Student: The target is the nitrogen fixation protein NifZ from Vibrio: MEHIVKLSKAFLIENIPDGRFRSFDGNVPEVGDVIALDQGFTFDDGKPGCLVYALGLNGQYRYEALVYETEIGDELGVK

The starting nanobody, numbered sequentially, is: EVQLVESGGGLVQPGGSLRLSCTTSTSGSIPRTTGWYRQAPGKQRELVASIFRSGRIQYADSMKGRFTISRDNARNTVFLEMNNLTTEDTAVYYCNALISLPGNRFGFYWGQGTQVTVSS

In silico complex, binder last:
Amino acid sequence: MEHIVKLSKAFLIENIPDGRFRSFDGNVPEVGDVIALDQGFTFDDGKPGCLVYALGLNGQYRYEALVYETEIGDELGVK
Amino acid sequence: EVQLVESGGGLVQPGGSLRLSCTTSTSGSIPRTTGWYRQAPGKQRELVASIFRSGRIQYADSMKGRFTISRDNARNTVFLEMNNLTTEDTAVYYCNALISLPGNRFGFYWGQGTQVTVSS
């Protein structure tokens, strides 16, 4: 199953702690990063989350992260 | 219960080759992204290569051309073929996976690591 099927885009509005992301280029998630939403899931505490990917300029993934829905927004600086 | 087991490490001379294996032992769990990282003494852990469920492959820039990642889905095993090794490739190699778990959950999992030593 492809992890890039129909992409929705958002951005991070919270920092993502160690243990909830994997870097492919040495960079870490930062507030304001534009991310692609891959798949919704449920954290162990029962709260909704999403698997997200950050893309670089060459289309390579910069990182993958497991984020709570409350850690993402659809516009930077506007909620 | 998820377990990742690395094998294939060892001592090899410069210019030699090794093939590392990472087998995921799961019941009802599906690897999404599997990759190889390495950590040399005194260095930060760094990506070597990743393979996605779709078959897409991504290498760290410093590794391209010398290392090959591949997958055998029937055995839930991901391989790292390392060629033309130098002493700078000496490190503990870890596999990791983003795994889809029963109950619509995800988790990141690491293996215990396998030592690769390149020495004449």

Tutor: Every structure and binding outcome here is a computer prediction, with nothing measured.

Student: What does the swap R32K do in the binder's CDR1?

Tutor: Predicted binding is about the same. Like arginine, lysine forms a salt bridge with the target's D38 and a hydrogen bond to Q39, and it also rests against L51. Either positive side chain seems to serve. The starting design remains the template, the best so far, on which each step builds.

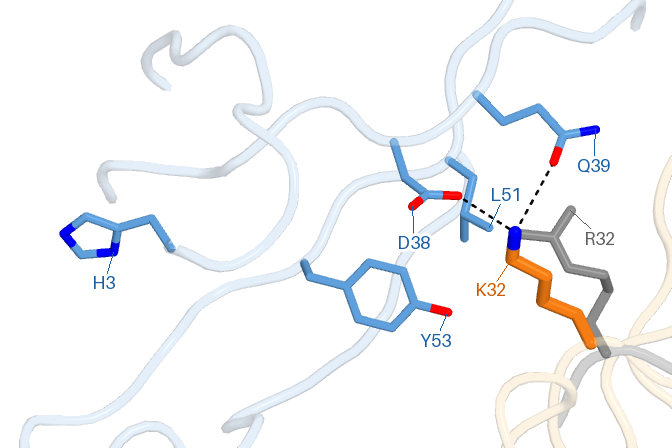
R32K near the target's D38, Q39 and L51, with the old side chain gray, the new one orange and target residues blue. Dashes in these pictures mark polar contacts in a single prediction; the text follows the consensus of the predictions, so the two can differ.

Student: And G107S, in CDR3?

Tutor: That design is predicted to bind more weakly. Both residues only graze the target's L66, while the binder's T33 loses contact with target F24, and its L98 with target E64. Glycine may allow a loop shape that serine disfavors.

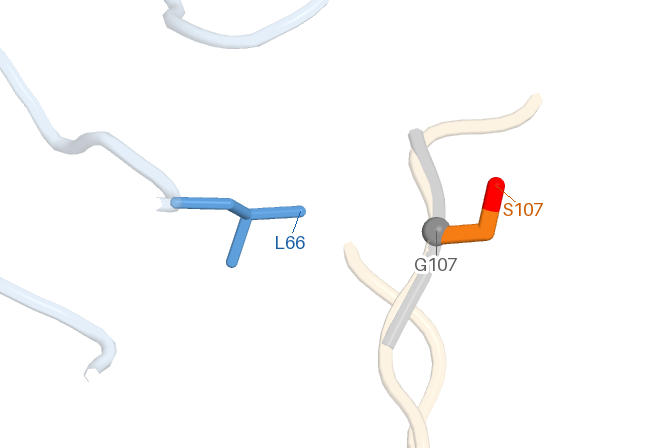
G107S beside the target's L66.

Student: What about R32N?

Tutor: The prediction hardly moves. Asparagine gives up the bonds to the target's D38 and Q39 and just brushes L51 and Y53. That suggests the salt bridge is dispensable. The template keeps R32.

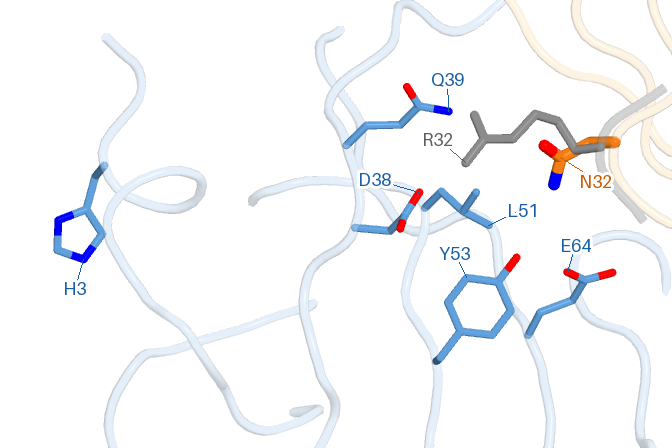
R32N with the target's D38, Q39, L51 and Y53.

Student: How does F106M fare in CDR3?

Tutor: It is predicted to bind more tightly, and becomes the template. Methionine lies against the same target residues as phenylalanine: Q39, F41, L51 and L66. The contacts alone don't explain the gain, but a flexible chain may fit this largely hydrophobic patch better than a rigid ring.

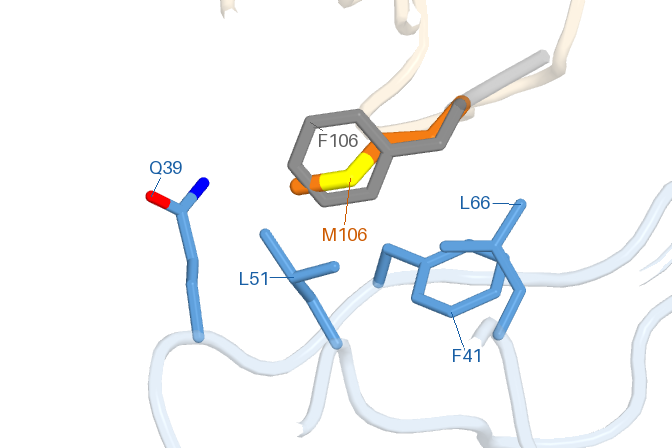
F106M among the target's Q39, F41, L51 and L66.

Student: What happens with N96Q, also in CDR3?

Tutor: Expected binding is weaker. Glutamine keeps asparagine's hydrogen bonds to the target's R22 but no longer nestles against it. The binder's T33 also loses a backbone hydrogen bond to R22, and its Y37 loses packing there. The longer side chain probably unsettles the arrangement around this arginine.

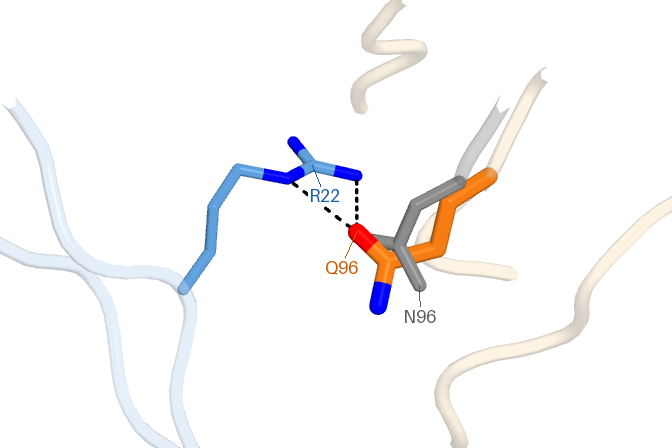
N96Q next to the target's R22.

Student: And L98R, further along that loop?

Tutor: The model has it binding more weakly. Leucine sits against the target's hydrophobic L51 and L66. Arginine keeps L51, hydrogen-bonds to Y53 and forms a salt bridge with E64, but leaves L66. Meanwhile, binder R32 and T33 lose their hydrogen bonds to target Q39 and E64, respectively. The new polar contacts apparently don't repay what is lost.

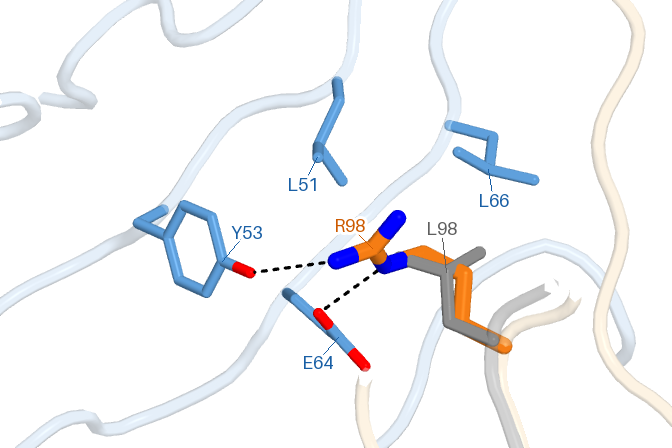
L98R with the target's L51, Y53, E64 and L66.

Student: What does R56F do in CDR2?

Tutor: Predicted binding stays roughly level, so the template is unchanged. Arginine hydrogen-bonds to the backbone of the target's G59 and lies against Y61. Phenylalanine keeps only the Y61 contact, which suggests that covering this ring can be enough.

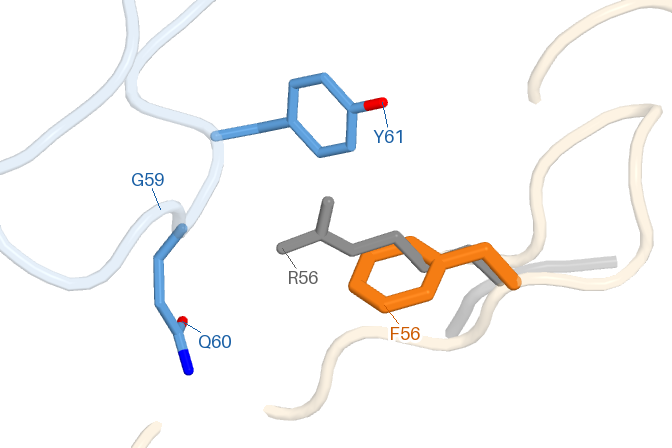
R56F near the target's G59, Q60 and Y61.

Student: How about T34V, in CDR1?

Tutor: Tighter binding is predicted, and V34 joins M106 in the template. Threonine and valine both only skim the target's R22, and the binder's Y37 loses its packing there, so the contacts don't explain the gain. Trading a hydroxyl for a methyl group might steady the nanobody's own structure.

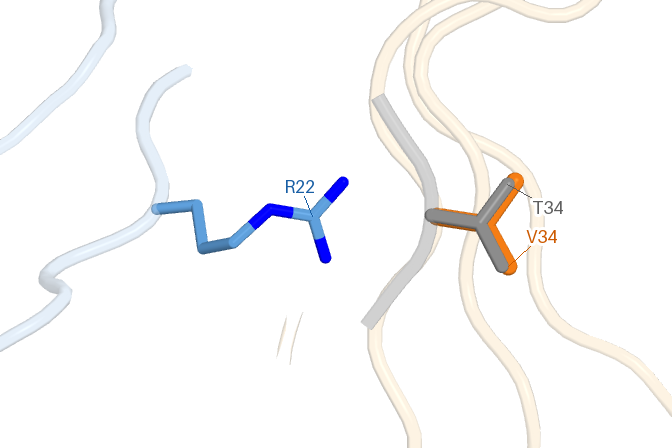
T34V near the target's R22.

Student: What comes of S50D, in CDR2?

Tutor: This variant is predicted to bind more weakly. Aspartate keeps serine's contact with the target's F24 and adds a salt bridge to R22. The binder's Y37 and N96 gain packing against R22, but Y37 loses its hydrogen bond to it. Shedding water from a charge beside an aromatic ring may cost more than the bridge returns.

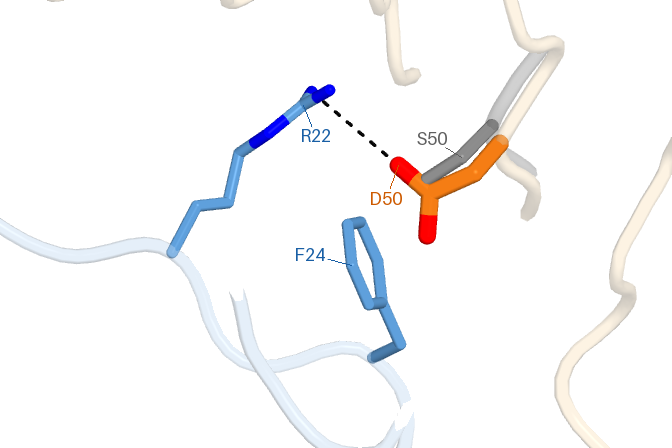
S50D with the target's R22 and F24.

Student: And Q58Y, in the same region?

Tutor: There is little change in predicted binding. Glutamine touches the target's Q60 and hydrogen-bonds to the backbone of Y61. Tyrosine instead meets F24 and hydrogen-bonds to D25. However, binder T33 and S50 lose contact with F24, and binder D61 comes near the like-charged D25. Gains and losses seem to cancel, and Q58 stays.

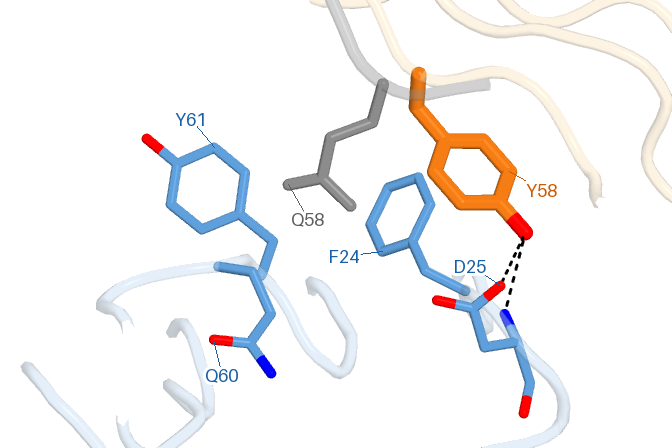
Q58Y among the target's F24, D25, Q60 and Y61.

Student: What does F108Y do in CDR3?

Tutor: It is predicted to bind far more weakly. Both rings fit against the target's R20, F21, R22, E64 and L66, and tyrosine adds hydrogen bonds to E64, while binder T33 loses touch with target F24. These contacts don't readily explain so large a drop. The site may be too snug to take a hydroxyl comfortably.

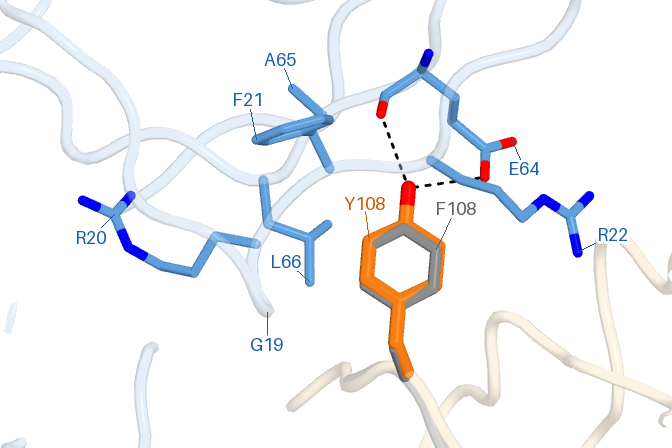
F108Y with the target's R20, F21, R22, E64 and L66.

Student: What about F52Y, in CDR2?

Tutor: Modelled binding is much weaker. Either ring contacts the target's F24 and Y61. Binder T33 loses its contact with F24, although binder Y37 and S50 gain hydrogen bonds to target S23 and R22, respectively. The hydroxyl finds no hydrogen-bond partner on the target, so burying it may be costly.

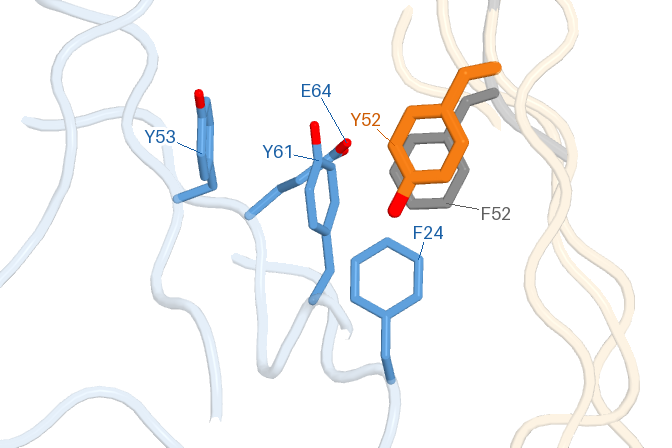
F52Y near the target's F24, Y53, Y61 and E64.

Student: How does L98R fare now that the template carries V34?

Tutor: This time it is predicted to bind far more weakly. Arginine again trades leucine's contact with the target's L66 for bonds to Y53 and E64. Binder R32 also loses its bonds to target D38 and Q39, though R32N suggests that this alone matters little. A long, charged side chain seems a poor match here in both templates.

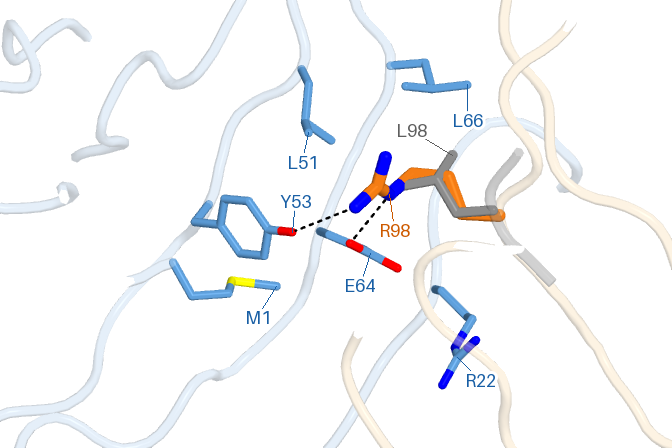
L98R with the target's R22, L51, Y53, E64 and L66.

Student: And R56H?

Tutor: Predicted binding weakens. Histidine still touches the target's Y61 but lacks arginine's hydrogen bond to G59. Phenylalanine lacked it too and held level on the earlier template, so perhaps histidine's smaller, more polar ring covers Y61 less well.

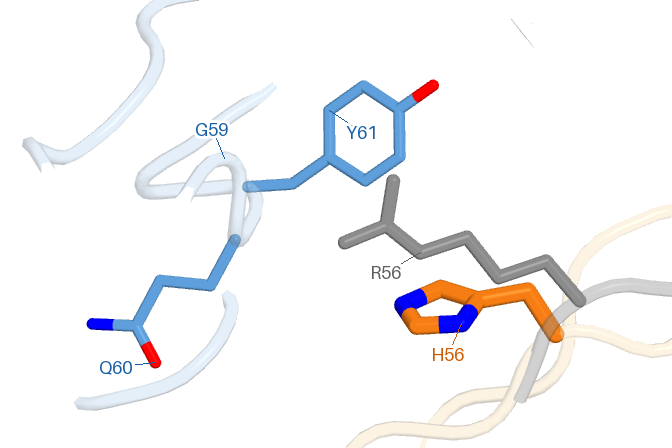
R56H near the target's G59, Q60 and Y61.

Student: What happens with L98Y?

Tutor: The design is expected to bind much more weakly. No reliable bound arrangement emerges, so I can't say what tyrosine touches. Taken with the arginine results, this suggests that leucine's place against the target's L51 and L66 has little room for anything larger or more polar.

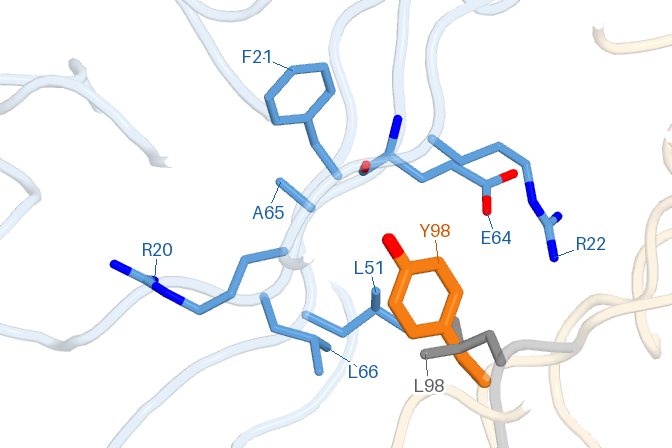
L98Y with the target's R22, L51, E64 and L66.

Student: What about R56S?

Tutor: It too is predicted to bind more weakly. Serine makes no lasting contact with the target, giving up both G59 and Y61. That fits the idea that this position needs a side chain large enough to cover Y61.

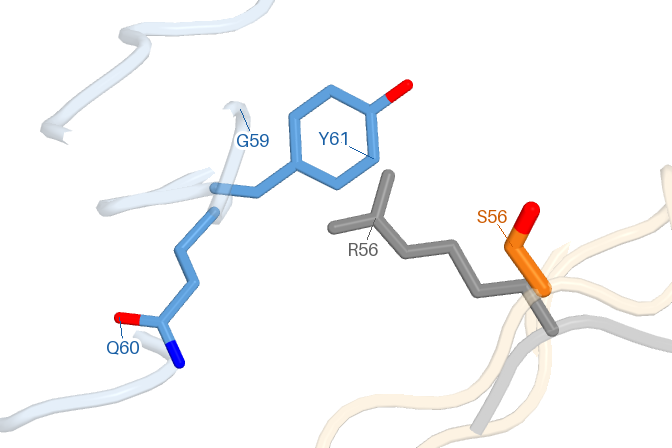
R56S with the target's G59, Q60 and Y61.

Student: And A97L, in CDR3?

Tutor: Far weaker binding is predicted. Leucine, like alanine, scarcely reaches the target's R22, but contacts shift elsewhere. Binder R32 loses target D38 and Q39, and binder T33 exchanges its backbone hydrogen bond to R22 for another hydrogen bond there. The extra bulk may push the neighboring loops out of position.

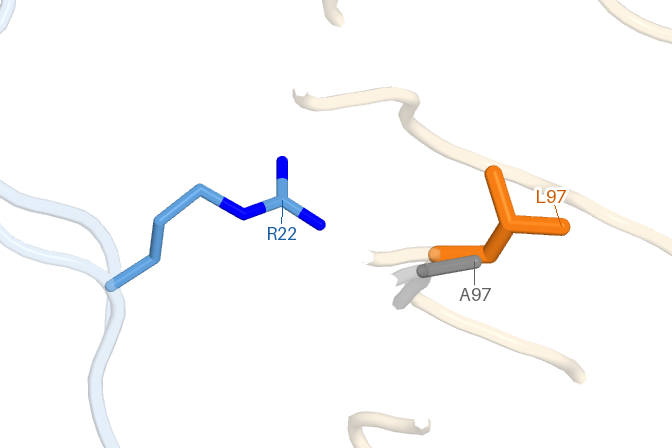
A97L near the target's R22.

Student: Which design comes out best overall?

Tutor: The template carrying F106M and T34V. It is predicted to bind far more tightly than the starting nanobody, and its interface is modelled with confidence.

Its sequence is: EVQLVESGGGLVQPGGSLRLSCTTSTSGSIPRTVGWYRQAPGKQRELVASIFRSGRIQYADSMKGRFTISRDNARNTVFLEMNNLTTEDTAVYYCNALISLPGNRMGFYWGQGTQVTVSS

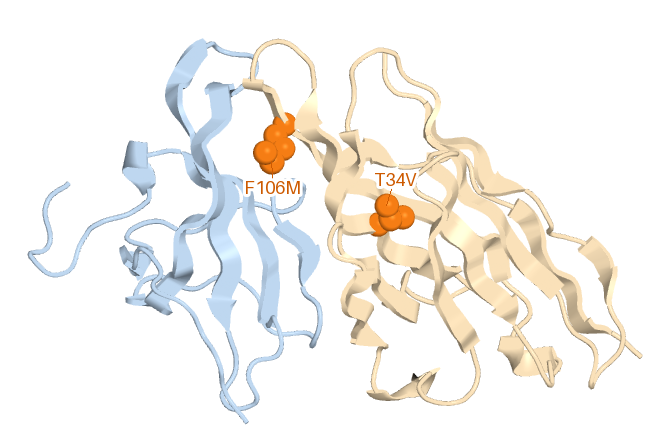
The final complex, with the target pale blue, the binder pale orange and the side chains changed at positions 34 and 106 as orange spheres.

Student: So what does this target want from a binder?

Tutor: The predictions favor well-fitted nonpolar side chains at the core. In CDR3, that means methionine at 106 against the target's F41, L51 and L66, leucine at 98 against L51 and L66, and phenylalanine at 108 against the R20 to R22 stretch, E64 and L66. In CDR2, they favor phenylalanine at 52 against the target's F24 and Y61, with arginine or phenylalanine at 56 to cover Y61.

The target's R22 is held by hydrogen bonds from the binder's T33, Y37 and N96, and asparagine does better than glutamine at 96. Binder N104 and R105 bond to target T42 and D44, though no swap tests their importance. Positions 32 and 58 tolerate the changes tried.

Residues that hardly meet the target matter too: the predictions prefer valine at 34, alanine at 97 and glycine at 107. They disfavor a hydroxyl on ring 52 or 108, aspartate at 50, arginine or tyrosine at 98, and histidine or serine at 56. On this surface, preserving the close fit appears to count for more than adding a salt bridge or hydrogen bond.